Client: My target is a DUF86 domain-containing protein from the Microgenomates group: MAIDKNLIKAKLEELKTAIRKIENMDLTMEMILGDEDIQDLIDRRMQIAIESCIDISTHLSAGLELPRKEYASDVFLLLGENNILSNDIARKMAGAVGLRNILVHEYAEIDYKLAYSDLEAKLKDLKTFGRETIEFLEKH

My starting design is a 77-residue minibinder: DDRRRRRRRRRARLRRLLRRQLALAQAYDISEAFERAREIVREESDPHVRRPLIYIIMFLFSATLTDDDFRRLMALQ

The predicted pose of the binder on its target:
């Protein structure tokens, strides 16, 4: 099965939109720690962003006929091993997805200081994933 | 039923071990914290707990994880 570039571009727009919505909140850690409605909103928007990245990674892996992986984090690592993503971004994505899966699926109490103390850096990592994806599509 | 109880125990253990890894990251320099976090993974025998702990280390130490650190971590898989 060939890679469907239009599908990936649609998912990249979803990712971009989720990131923009988070950035438009102009959040500080004080705002996040002090407001449960803000917590709910950032959690949902981060979940949408990460799911878009998972969908992209799954489609890329399948379209390139790479081995199936049980954990979404391992799909990102596989893309790094195959030079589709830089190793740095692959590892950062694997970690972010892993933490999100553990905290969201296993129990509700997220340590917001741990999860979002470096929110700007996490958003930059998501943007870099998007850029590396586009660069890969342009070369292949 | 046993499945539900097992899942609940796994969640509680993951939460406790995650809090230990976070505390290590704040109490020690980054290199020492990483090694102690790896020890927590090495001591865990349940792969359904060990694999998520590996991904947590990738999250917590992502800025400083060298290729050698990564290989040593994945060897615990």

Where does it sit?

Consultant: Mainly, its third helix lies across target G95, L99, I102 and L114, with salt bridges to target D74 and R91 nearby. All structures and binding outcomes here are computed predictions, not measurements.

Client: The first trial changes Y to F at position 55, I to F at position 56 and A to Q at position 63. Is the grip stronger or weaker?

Consultant: Much stronger, as predicted, so all three stay. Binder F55 gives up a hydrogen bond to target D74 and contact with Y71, but gains nonpolar L77 and A94. Binder F56 adds target L99 to I102, and loop residue Q63 reaches target A121 and hydrogen-bonds to D125. Their individual contributions are unknown.

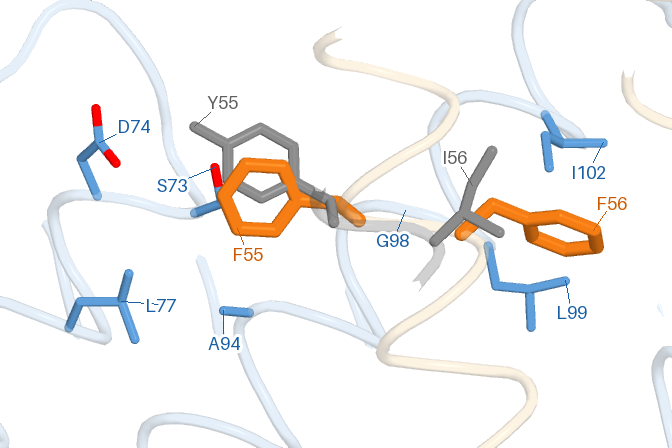
Changes at 55 and 56 near target L77, A94, L99 and I102, with old side chains gray, new ones orange and target residues blue. The close-ups each come from a single predicted structure, whose polar contacts are dashed; the text counts only contacts that most of the models share.

Client: Do F to L at position 55 and D to N at position 67 strengthen or weaken the complex?

Consultant: They weaken the modelled complex. Binder L55 loses target L77 and A94, while neutral N67, in the fourth helix, trades a salt bridge with target R91 for a hydrogen bond. Either loss could matter.

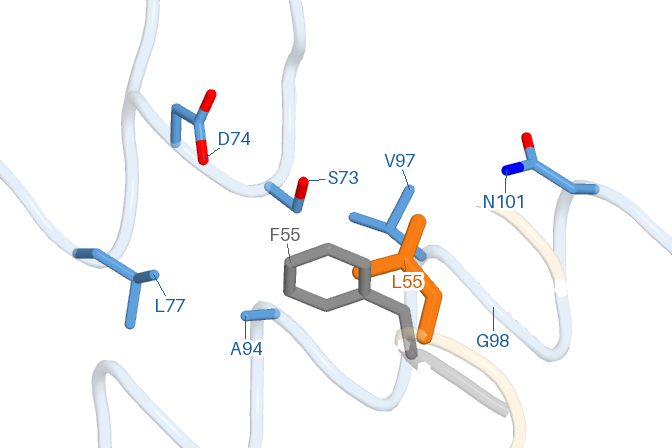
F to L at position 55, near target S73, L77 and A94.

Client: Does L to A at position 22 give better affinity than the best design so far?

Consultant: No, predicted affinity is about equal, so L22 stays. This first-helix position loses target D111 but keeps L114, suggesting its bulk is dispensable.

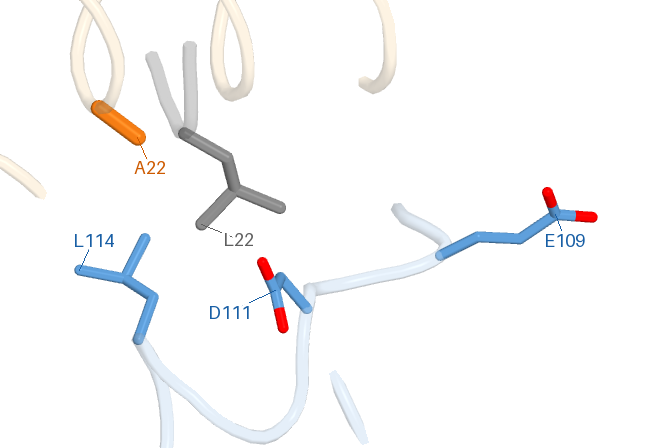
L to A at position 22, near target D111 and L114.

Client: Do Q to N at position 63 and F to E at position 70 improve or spoil binding?

Consultant: They badly spoil predicted binding. The binder has no reliable placement, so its contacts cannot be read. The shorter asparagine may fall short of target D125, and glutamate puts charge where a ring lay against target L77 and R91.

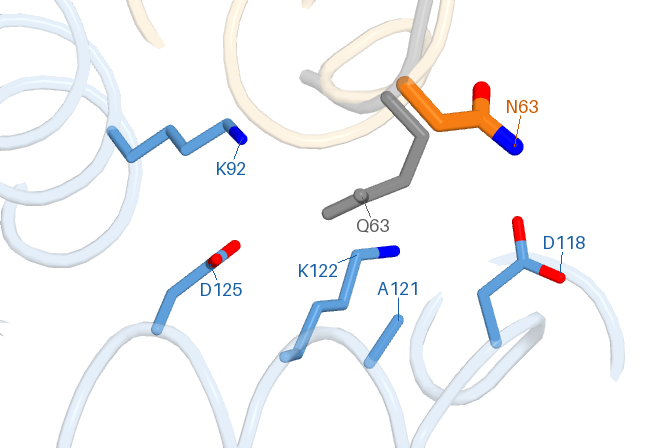
Q to N at position 63, overlaid on the earlier pose, near target A121 and D125.

Client: What happens to the grip with L to M at position 18, Q to F at position 21 and F to Q at position 55?

Consultant: It is predicted to weaken greatly. Binder M18 loses target I102, and F21 finds no lasting partner. Polar Q55 abandons target S73, L77 and A94 for a hydrogen bond to N101, plausibly a poor trade.

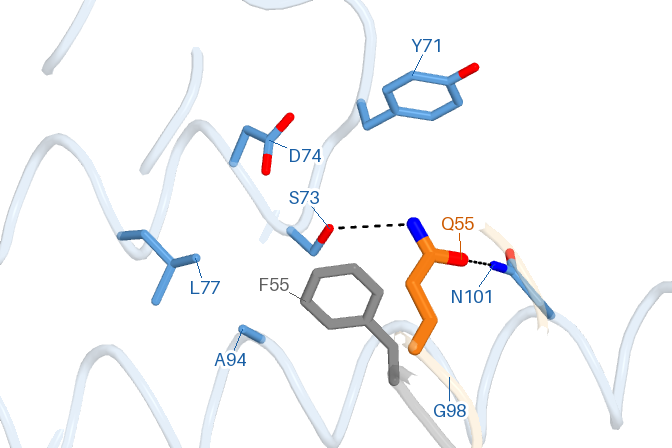
F to Q at position 55, near target L77, A94 and N101.

Client: Does D to L at position 67 strengthen or weaken the complex?

Consultant: It weakens the modelled complex greatly. Leucine only grazes target R91, and binder R51 also loses its hydrogen bond to target S73. As a lone change, this points to the salt bridge being important.

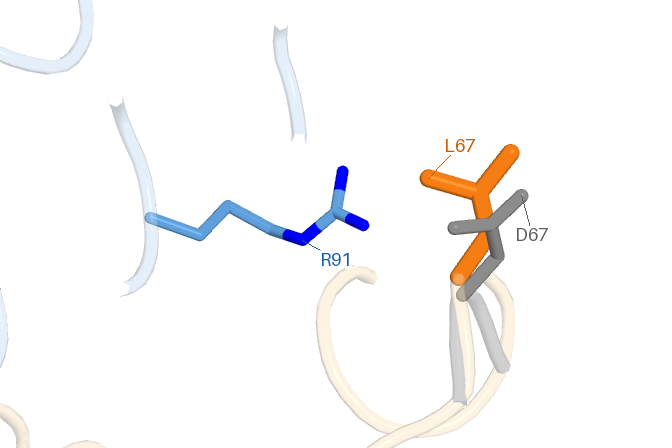
D to L at position 67, beside target R91.

Client: Does Q to R at position 63 give better affinity?

Consultant: No, poorer predicted affinity. Arginine forms a salt bridge with target D125 but leaves A121 and approaches positive K92. That repulsion, and binder F56 slipping off target I102, may outweigh this and other new contacts.

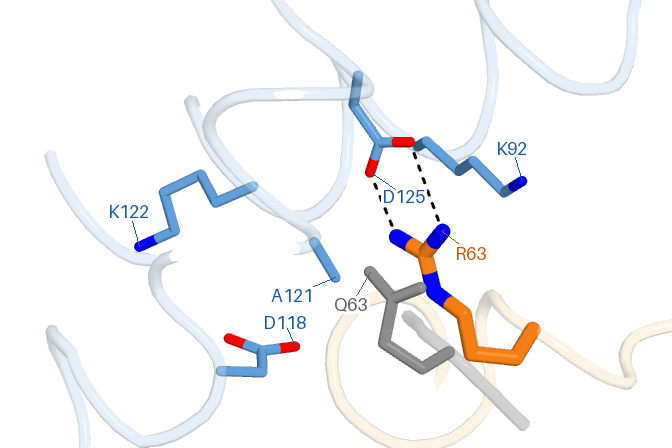
Q to R at position 63, near target K92 and D125.

Client: Is binding improved or spoiled by F to L at positions 55 and 56 with F to A at position 70?

Consultant: Predicted binding suffers. Binder positions 55 and 70 both lose target L77, and 56 loses target L99. Smaller side chains probably leave these nonpolar surfaces less covered. Binder D67 also nears like-charged target D88.

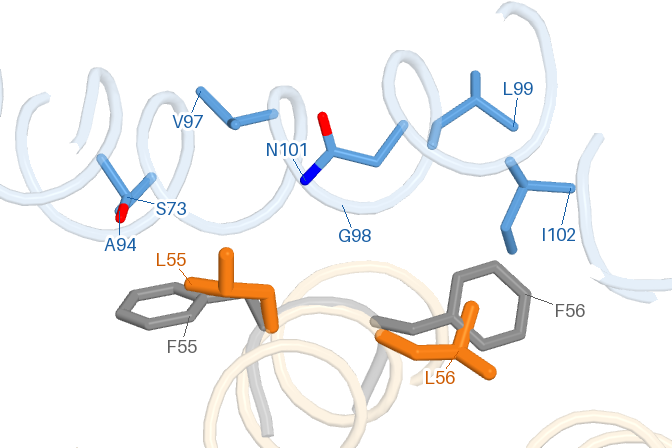
F to L at positions 55 and 56, near target A94, L99 and I102.

Client: How does the grip respond to A to H at position 25, M to I at position 58 and F to W at position 59?

Consultant: It strengthens in the prediction, and all three carry forward. Binder H25 keeps contact with target L114, and I58 moves from target R91 to G95. Binder W59 adds target M46 and A96, plus hydrogen bonds to the A115 backbone and, through its own backbone, K122. Tryptophan's larger ring and NH group make it the likeliest contributor, though it is not tested alone.

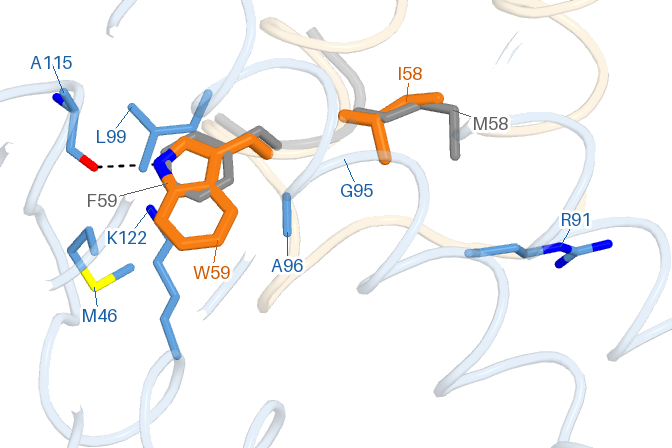
F to W at position 59 and M to I at position 58, near target M46, G95 and A115.

Client: Is the complex stronger or weaker with R to M at position 11, H to R at position 25 and F to E at position 70?

Consultant: Weaker, as modelled, and the binder shifts. Binder M11 loses target Y107, R25 leaves target L114 and only brushes D111, and E70 loses target L77 and R91. The shift makes blame hard to assign.

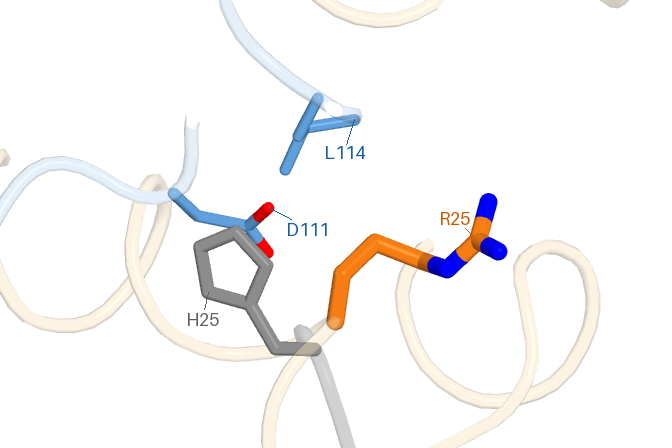
H to R at position 25, with the old binder overlaid on the new pose, near target D111 and L114.

Client: Does Q to V at position 21 give better affinity?

Consultant: Yes, better predicted affinity, so it is kept. Both side chains merely skim target L114 from the first helix, so contacts do not explain the gain.

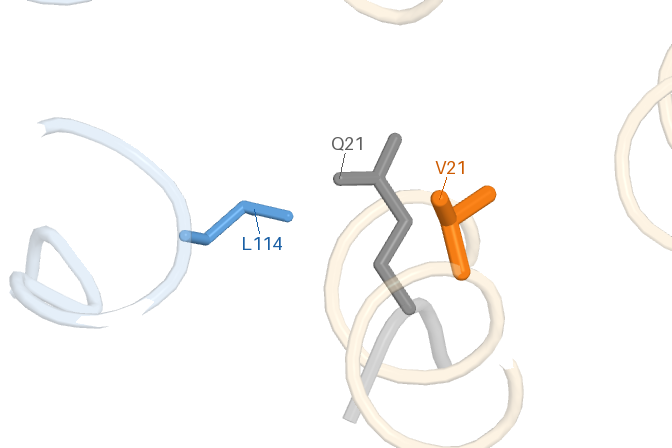
Q to V at position 21, near target L114.

Client: Do A to M at position 12, F to Y at position 55 and F to W at position 56 improve or spoil binding?

Consultant: They tend to spoil it, by prediction. Binder M12 makes no stable contact, Y55 regains the hydrogen bond to target D74, and W56 swaps target L114 for A115. Tryptophan may fit less well here, but the cause is unclear.

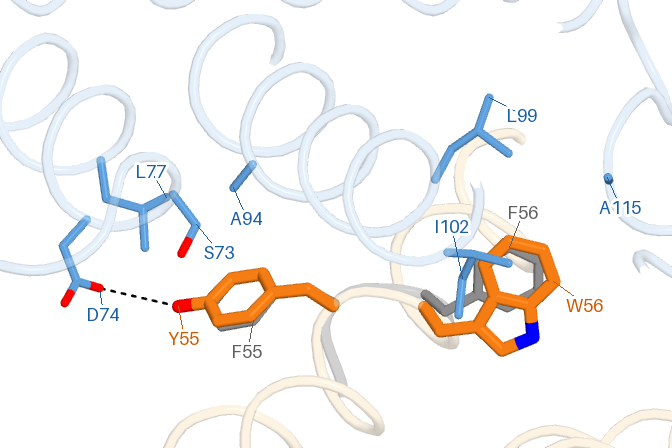
F to Y at position 55 and F to W at position 56, near target D74, L99 and A115.

Client: What about the grip with L to I at position 22, F to I at position 55 and F to H at position 56?

Consultant: It is expected to weaken. Binder I22 keeps the same partners, but I55 exchanges target S73 and A94 for G95. Binder H56 gains target G98 while losing L99 and L114, whose greasy side chains probably suit a polar ring poorly.

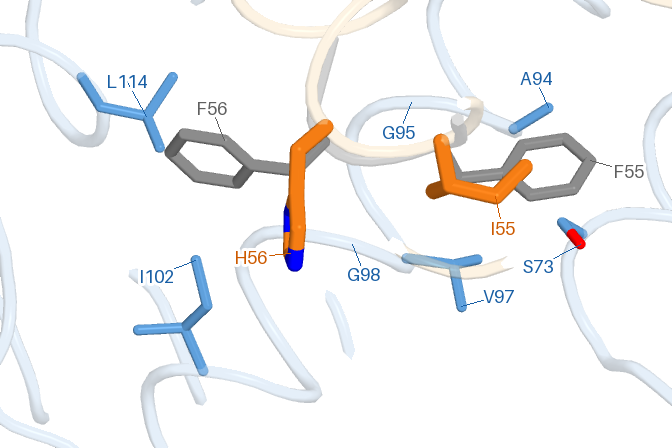
F to H at position 56 and F to I at position 55, near target G95, G98 and I102.

Client: Do V to L at position 21 and L to V at position 60 strengthen or weaken the complex?

Consultant: They strengthen the modelled complex, and both stay. The longer binder L21 now rests against target L114, V60 keeps touching it, and H25 regains contact with it. The pair may fit more snugly around that leucine.

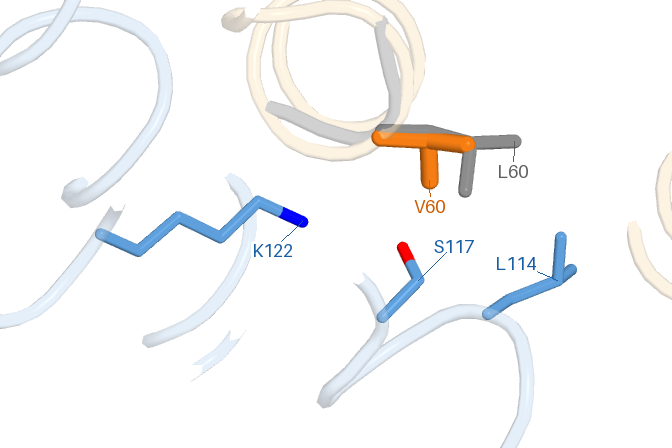
L to V at position 60, near target L114 and K122.

Client: Does A to H at position 37 give better affinity?

Consultant: No, poorer predicted affinity. Neither side chain at this second-helix position holds on to the target, but binder L21 loses target L114, suggesting an indirect effect.

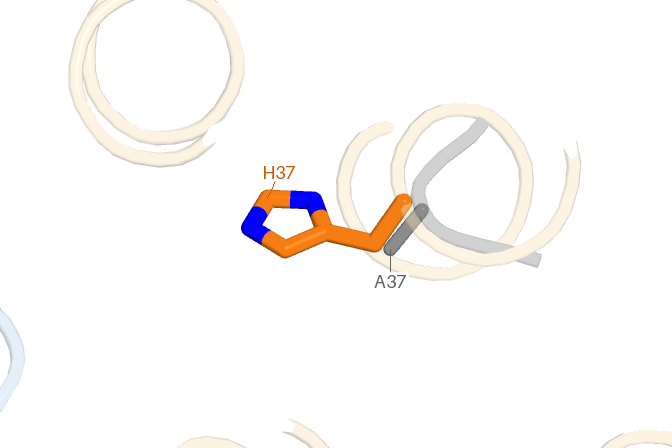
A to H at position 37, with no target residue close enough to draw.

Client: Is binding improved or spoiled by L to A at position 22, Q to H at position 26 and A to H at position 37?

Consultant: Neither, in the prediction, so none is kept. Binder A22 loses target K113 and L114, H37 grazes L114, and L21 loses it again. Binder H26 now hydrogen-bonds to target D111 and leans on K113, while binder R19 pairs with target E109. Gains and losses may cancel.

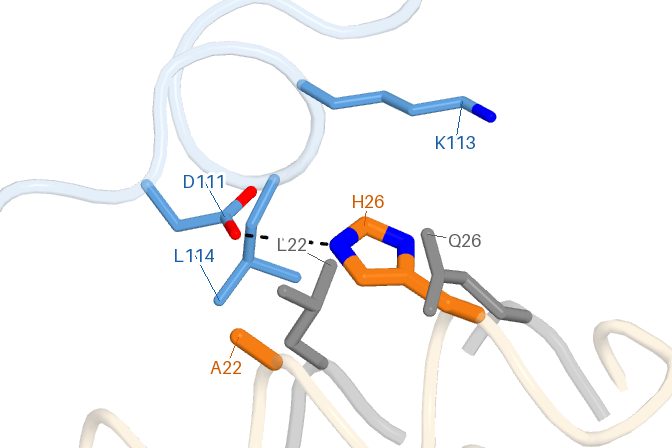
L to A at position 22 and Q to H at position 26, near target D111, K113 and L114.

Client: Which design is best overall?

Consultant: The one with L21, H25, F55, F56, I58, W59, V60 and Q63, predicted to bind far better than the start: DDRRRRRRRRRARLRRLLRRLLALHQAYDISEAFERAREIVREESDPHVRRPLIFFIIWVFSQTLTDDDFRRLMALQ

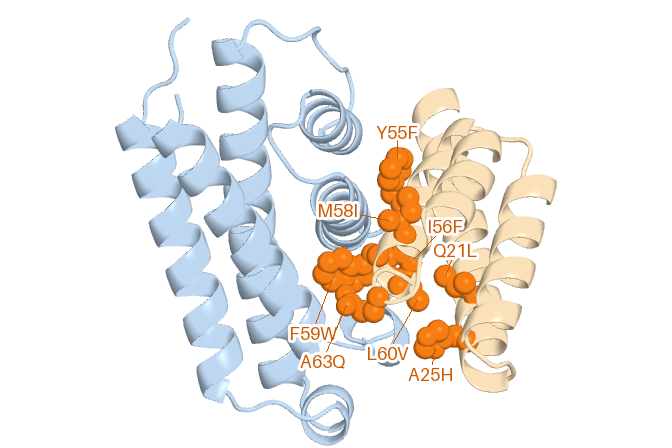
The final complex, with the target pale blue, the binder pale orange and side chains differing from the start as orange spheres.

Client: What does this target want from a binder?

Consultant: The predictions favor an aromatic core, though its evidence comes from grouped changes: binder F55 against target S73 and A94, F56 over L99 and I102, and W59 reaching M46 and the A115 backbone. They also favor nonpolar binder residues at 21 and 60 around target L114, and F70 against target L77 and R91.

At the edges, they favor acidic binder D67 facing target R91 and neutral Q63 reaching target D125, with binder R51 paired to target D74 throughout the best designs at the start and finish. They argue against shrinking the phenylalanines or making them polar, removing the charge at 67, placing arginine at 63 beside target K92, or adding histidine alone at 37.